# Fitting a nanobody to a BrnT family toxin

The surface this nanobody covers on its target, a bacterial BrnT family toxin, spans several strands, nearby loops and part of a helix. It mixes aromatic and aliphatic side chains with charged residues and accessible backbone.

Target: MDIVYSLQGVKFEWNFNKAQINLEKHGVTFEEAAEVFFDPFYQIGDATANNEGREFILGYSLSYRLLLVVVLEKSQRNRIISARPATRQEKKLYEQY

Starting nanobody: QVQLQESGGGSVQAGGSLRLSCVASGSISSLNKMDWYRQAPGKQRELVAGISSRGLTLYGDFVKGRFTISRDNAKNTVYLQMDSLKPEDTAVYYCAAFPGRGDRGNVAYWGHGTQVTVSS

The two are predicted to dock like this:
């Protein structure tokens, strides 16, 4: 089942079961992951897998956690695939921009 | 200092199209996120669309596929193609730009806005 979540007038989507697995595994809700899209200084890179055009966003949530969020953009919608806290190397990449 | 200049606004009949442009100038060497916002009289300013330097987009829910944001980094210009316009799209449209990585308190730059009026 797909969830649609609104934040700041923007809709995000995700699979409910994948969101629960992600929370258990990484301690990150997809609601918090959506906040990263509003970090004006986020970094973005390629995360393509299984011939799906995926990107990652590296940015801060509103609770000041640096997260790596994997997204798929299609038809003007952003679908959250996974989210986790950033590694130390990823934090250095965020700071280098 | 970054300066933003919007253009392309005007009056159009419902169902018509407009293309907005926002040109950035000044200290623009690493602008990352550029957005369009709009504000109708008596309403709060709302995000229309945003685009990152790598092309990731966000759209406000009300857009519903009618608008497309795009970006020409070589010209430091962001575009908003607005199709299937409705009278409720009538508003002042503002361009906003965000510098690259800086301290967390960096302020966005804003243009002066361009009026879009859609008549039935």
């Amino acid at each position: 089942m797909d969830i649609v979540y609104s934040l700041q007038g923007v809709k995000f989507e995700w699979n409910f079961n994948k969101a629960q697995i992600n929370l258990e595994k990484h301690g990150v809700t997809f609601e918090e992951a959506a906040e990263v899209f509003f970090d004006p200084f986020y970094q973005i890179g390629d995360a393509t897998a299984n011939n799906e055009g995926r990107e990652f966003i590296l940015g801060y949530s509103l609770s000041y956690r640096l997260l790596l969020v994997v997204v798929l953009e299609k038809s003007q919608r952003n679908r959250i695939i996974s989210a986790r806290p950033a590694t130390r190397q990823e934090k250095k990449l965020y700071e280098q921009y | 200092q970054v300066q933003l200049q919007e253009s392309g606004g005007g009056s159009v009949q419902a169902g018509g199209s407009l293309r907005l442009s926002c040109v950035a100038s000044g200290s623009i060497s690493s602008l990352n996120k550029m957005d369009w916002y709009r504000q109708a009289p008596g309403k709060q300013r709302e995000l229309v669309a945003g685009i990152s330097s790598r092309g990731l987009t966000l759209y406000g829910d009300f857009v519903k596929g009618r608008f497309t944001i795009s970006r020409d980094n070589a010209k430091n210009t962001v575009y908003l193609q607005m199709d299937s316009l409705k009278p409720e799209d009538t508003a002042v449209y503002y361009c906003a730009a965000f510098p690259g990585r800086g301290d967390r308190g960096n302020v966005a730059y804003w243009g002066h806005g361009t009026q879009v009026t859609v008549s039935s």

All structures and outcomes here are computed, with each effect judged by comparing predicted interfaces. Numbering is sequential along each chain, not by an antibody scheme, and every edit is to the binder.

## 1. S52->M

S52, in CDR2, only grazes target Y42 and I44. S52->M is a large predicted gain for binding and becomes the running best.

Methionine packs against target F37, Y42, I44 and I57, while binder N32 and S53 gain backbone hydrogen bonds to target Y42. The long, flexible side chain probably fills hydrophobic space that serine leaves empty.

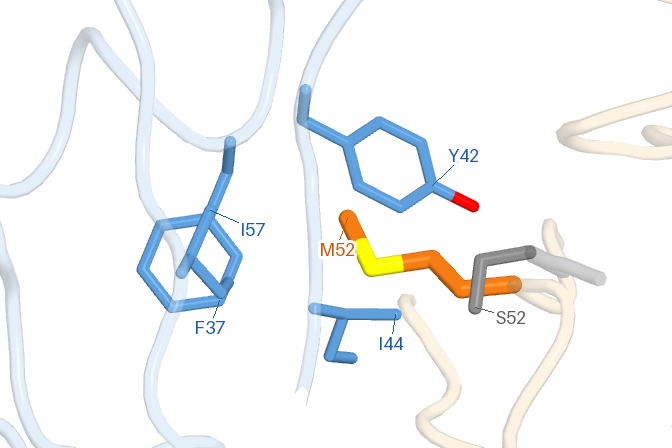
S52->M beside target F37, Y42, I44 and I57, with the old side chain gray, the new one orange and target residues blue. In every panel, a dashed line is a polar contact in that particular model; the text counts only contacts that most of the models share.

## 2. L56->M and F98->I

L56 rests on target F37, I44, I57, V71 and E73, while F98, in CDR3, brushes target P40. Relative to the running best, the pair seems to strongly disfavor complex formation.

No reliable pose emerges. Leucine's branched shape may suit its hydrophobic patch, but either edit could be responsible.

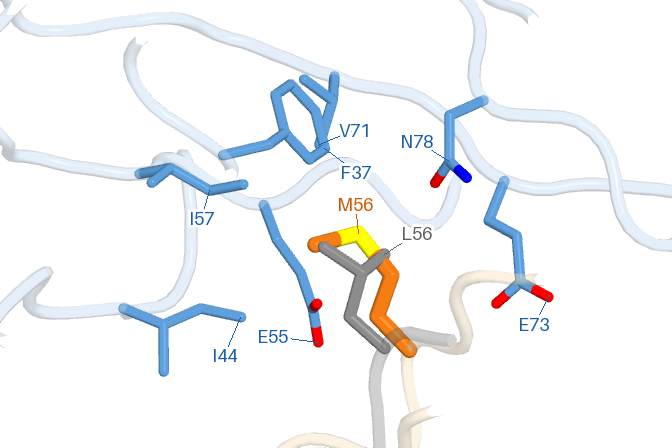
L56->M with target F37, I44, I57, V71 and E73.

## 3. L56->R and Y59->M

L56 sits on that same patch, and Y59 packs against target Q76. This form is predicted to perform far worse than the running best.

Arginine forms a salt bridge with target E55 and hydrogen-bonds to target L72, E73 and N78, but loses target F37 and I57. M59 merely skims target G9 and V10, and binder T57 loses its hydrogen bonds to target E73 and N78. The new polar contacts apparently cannot repay these losses.

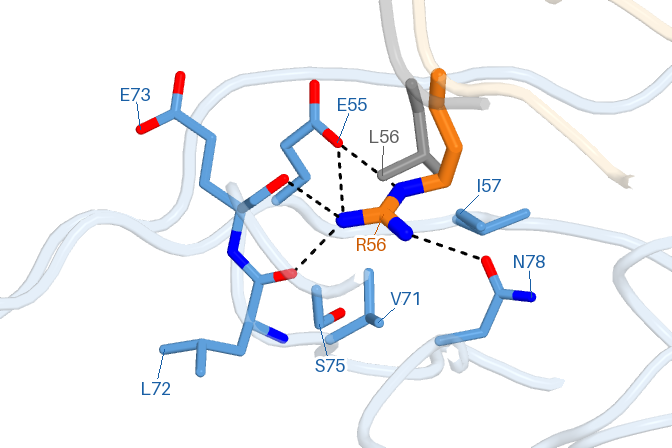
L56->R with target E55, L72, E73 and N78.

## 4. K33->S and M52->Q

K33, in CDR1, leans on target Y42, and M52 lies among target F37, Y42, I44 and I57. Carrying both edits, the nanobody is probably a much weaker binder than the running best.

Its placement becomes uncertain. Glutamine's polar amide may be unwelcome among hydrophobic neighbors, though shortening K33 could also matter.

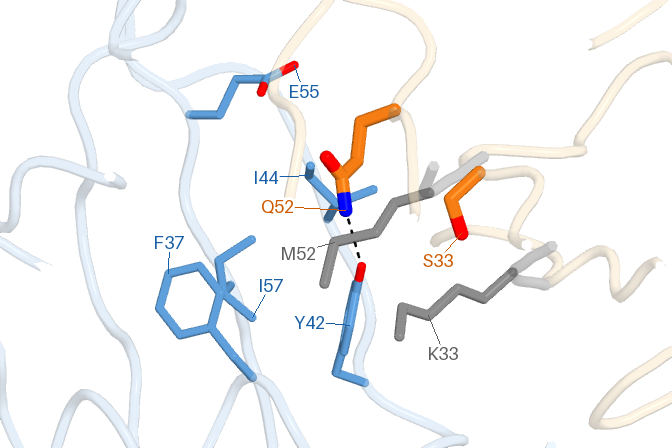
M52->Q and K33->S near target F37, Y42, I44 and I57.

## 5. Y59->I

Y59's contact is with target Q76. Y59->I is a large predicted loss for binding.

The candidate has no dependable pose. A flat aromatic ring can lie against glutamine in a way that branched isoleucine presumably cannot.

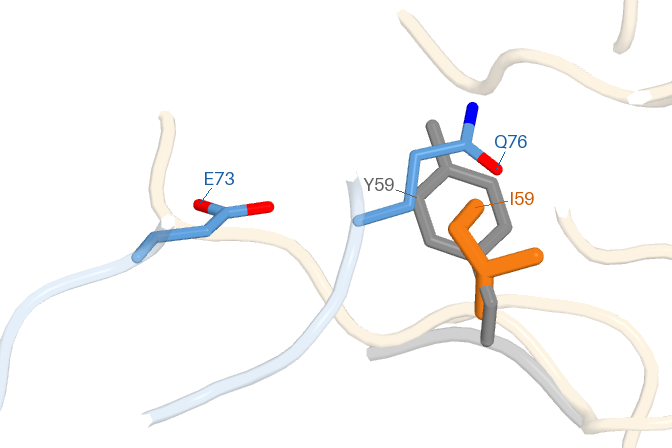
Y59->I laid onto the earlier design's pose, near target E73 and Q76.

## 6. K33->R, S53->V and G100->D

K33 packs on target Y42, S53 hydrogen-bonds to it through the backbone, and G100 lightly touches target F41 and Y97. Together, the edits seem to make complex formation much less favorable.

With three changes and no trustworthy pose, the cause stays open.

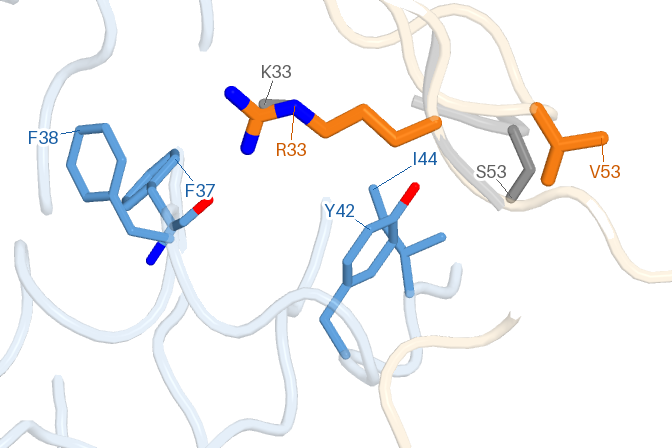
K33->R and S53->V laid onto the earlier design's pose, near target F37, F38, Y42 and I44.

## 7. M34->V, S53->R and G102->K

S53 has its backbone bond to target Y42, while neither M34 nor G102 makes steady target contact. This form is predicted to perform far better than the running best, and all three edits carry forward.

R53 keeps that bond, adds one to target Q43 and packs on target I44. Binder K33 loses its packing on target Y42, and binder L56 its packing on target I57. Arginine's reach may help, but V34 and K102, still without steady contacts, could contribute indirectly.

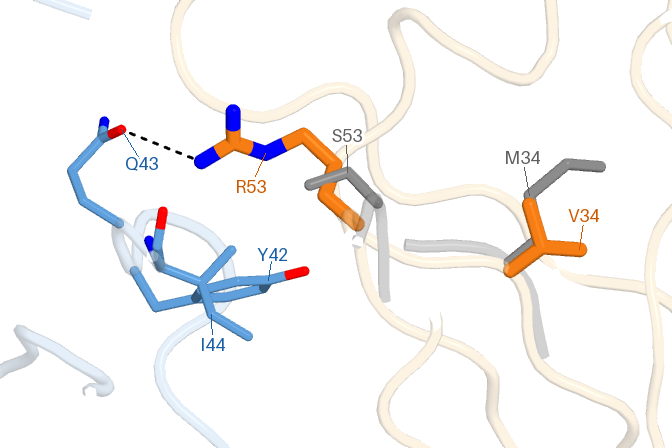
S53->R and M34->V, with target Y42, Q43 and I44.

## 8. M52->S and V107->P

M52 now packs on target Y42 and I57, and V107 on target P40. With these edits, the nanobody is probably a far weaker binder.

The model cannot place it with confidence. Returning to serine likely undoes the first candidate's packing, and proline may also constrain CDR3.

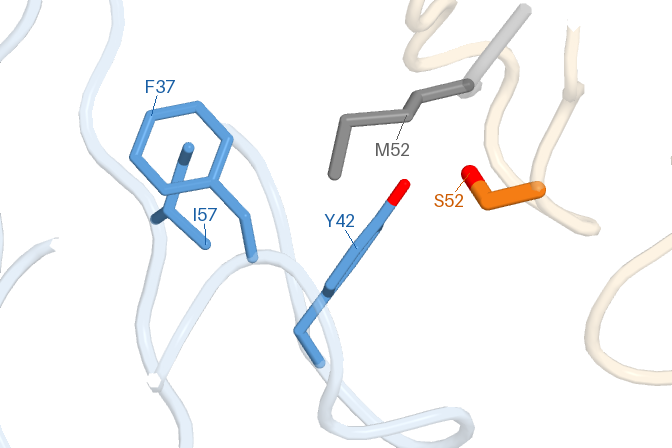
M52->S beside target F37, Y42 and I57.

## 9. N32->T, M52->Y and Y59->V

N32 hydrogen-bonds to the backbone of target P40 and Y42, M52 contacts target Y42 and I57, and Y59 meets target Q76. The combination is a large predicted loss for binding.

No clear pose results. Threonine may be too short for asparagine's bonds, tyrosine too bulky at 52, or valine too small at 59.

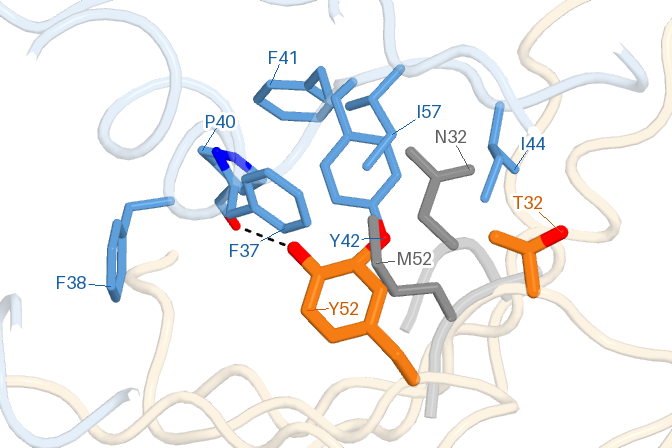
M52->Y and N32->T among target F37, P40, Y42 and I57.

## 10. G100->N

G100 sits lightly against target P40 and F41. Relative to the running best, G100->N seems to disfavor complex formation.

Asparagine only grazes target F41. Binder L56 gains packing on target I57 and E73, while binder R53 loses target I44. These shifts offer no clear explanation, though the loop may need glycine's flexibility.

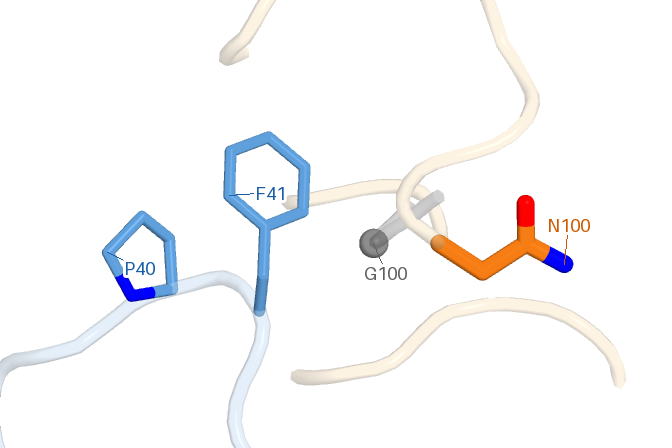
G100->N beside target P40 and F41.

## 11. Y59->L and F98->M

Y59 lies against target Q76, and F98 has a glancing contact with target P40. This form is expected to perform far worse than the running best.

Its pose is unresolved. The result fits a preference for a ring at 59, although F98 changes too.

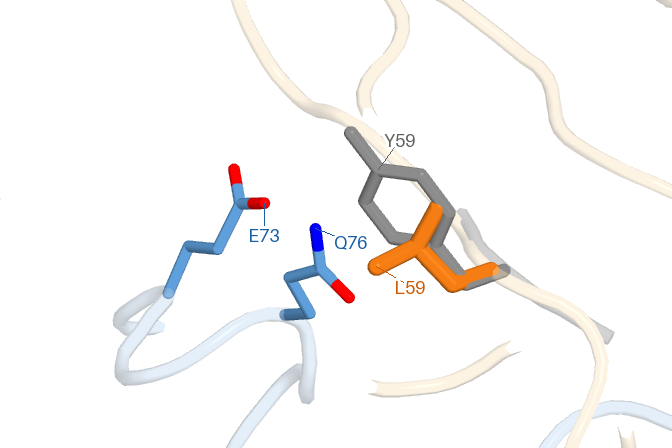
Y59->L laid onto the earlier design's pose, near target E73 and Q76.

## 12. R53->Q, R54->E and Y59->K

R53 contacts target Y42, Q43 and I44. R54 packs along target I44, G45 and D46 and forms a salt bridge with target E55, while Y59 touches target Q76. Carrying these edits, the nanobody is probably a much weaker binder.

No convincing complex appears. Glutamate at 54 could be repelled by target D46 and E55, but the other edits prevent a firm attribution.

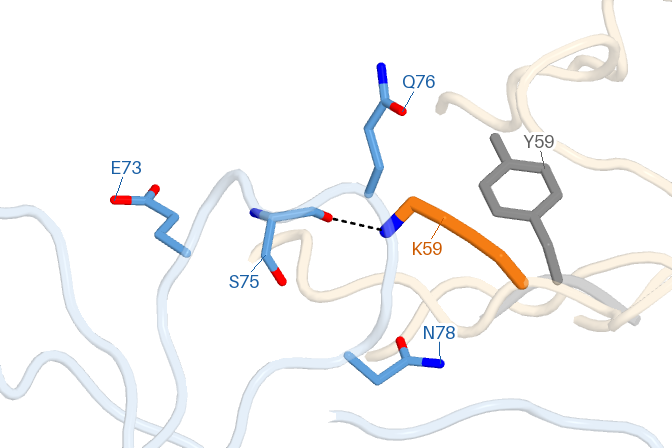
Y59->K with target E73, S75, Q76 and N78.

## 13. M52->I

M52 rests against target Y42 and I57. M52->I is a large predicted loss for binding.

The binder no longer settles into a reliable pose. Hydrophobicity alone appears insufficient: isoleucine is shorter and branches near the backbone, so it may not reach where methionine does.

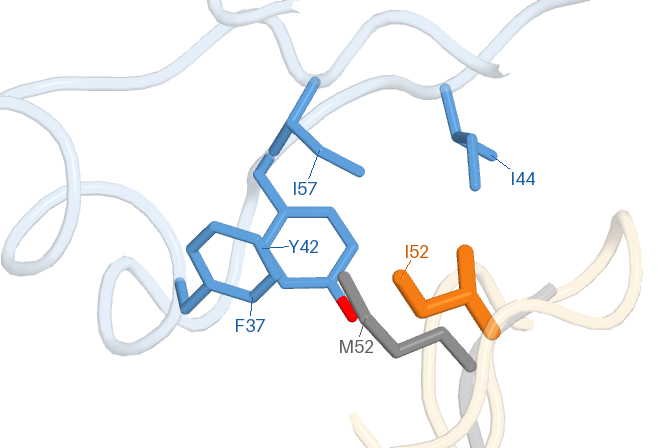
M52->I among target F37, Y42, I44 and I57.

## 14. R53->M and T57->H

R53 bonds to target Y42 and Q43 and packs on target I44, while T57 hydrogen-bonds to target E73 and N78. The pair seems to favor complex formation, and this candidate becomes the running best.

M53 retains only the backbone bond to target Y42. H57 preserves threonine's bonds and adds packing on target E73. Binder R54 gains packing on target E55, and target I57 trades binder M52 for binder L56. Histidine's ring may supply the benefit, though neither edit is tested alone.

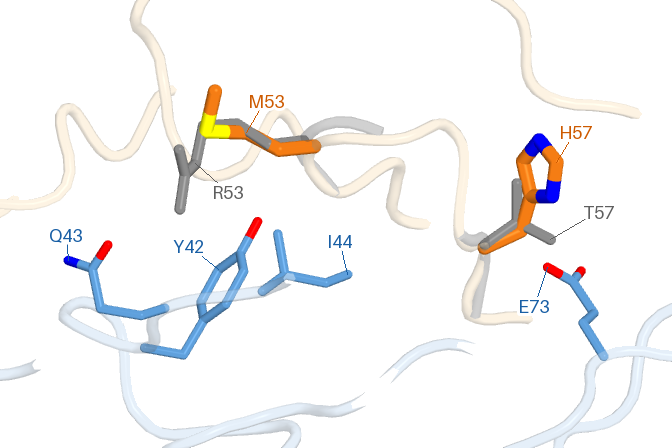
T57->H and R53->M with target Y42, Q43, I44 and E73.

## 15. L58->S

L58 packs against target F12 and F37. The L58->S form is predicted to perform far worse than the running best.

The model finds no secure placement. Small, polar serine probably cannot match leucine's fit against the aromatic rings.

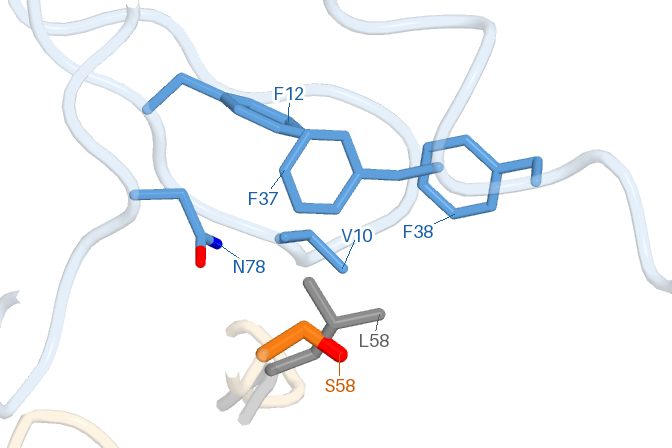
L58->S near target V10, F12, F37 and F38.

## 16. K33->I, L58->I and F98->R

K33 skims target F37 and Y42, L58 sits on target F12 and F37, and F98 grazes target P40. With these edits, the nanobody is probably a far weaker binder.

Its position on the target is left in doubt. Leucine's exact shape may matter at 58, but the other edits could equally be responsible.

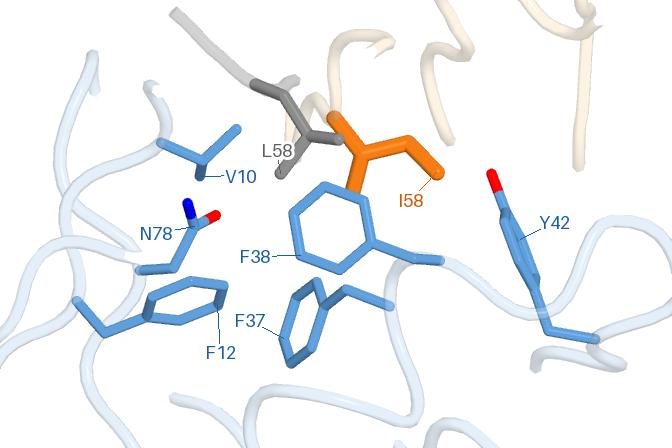
L58->I near target F12, F37, F38 and Y42.

## What this target wants

The best design overall is candidate 14, carrying M34->V, S52->M, S53->M, T57->H and G102->K. It has a confidently modelled interface and is predicted to bind far better than the start.

Final nanobody: QVQLQESGGGSVQAGGSLRLSCVASGSISSLNKVDWYRQAPGKQRELVAGIMMRGLHLYGDFVKGRFTISRDNAKNTVYLQMDSLKPEDTAVYYCAAFPGRKDRGNVAYWGHGTQVTVSS

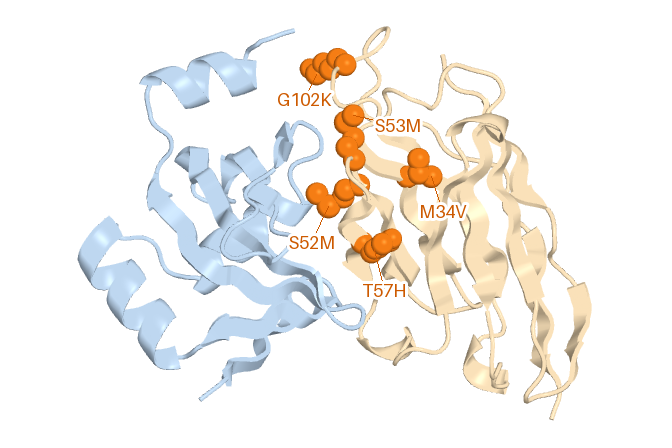
The final complex, with the target pale blue, the binder pale orange and side chains that differ from the start as orange spheres.

The predictions favor an interface carried by CDR2. Single edits support flexible methionine at 52 beside target Y42, leucine at 58 against target F12 and F37, and tyrosine at 59 on target Q76. They also support glycine at 100 in CDR3.

Contacts and combined edits more tentatively favor leucine at 56 on the hydrophobic patch, arginine at 54 beside target D46 and E55, and histidine at 57 against target E73. Position 53 accepts arginine or methionine, both keeping the backbone bond to target Y42. Binder N32 also bonds to target Y42, while framework residues D61 and F67 make backbone bonds to target G9 and Q76.

The predictions argue against shrinking or branching the side chain at 52, putting polar groups at 56 or 58, reversing the charge at 54, or removing the ring at 59. On this surface, shape appears to matter as much as hydrophobicity.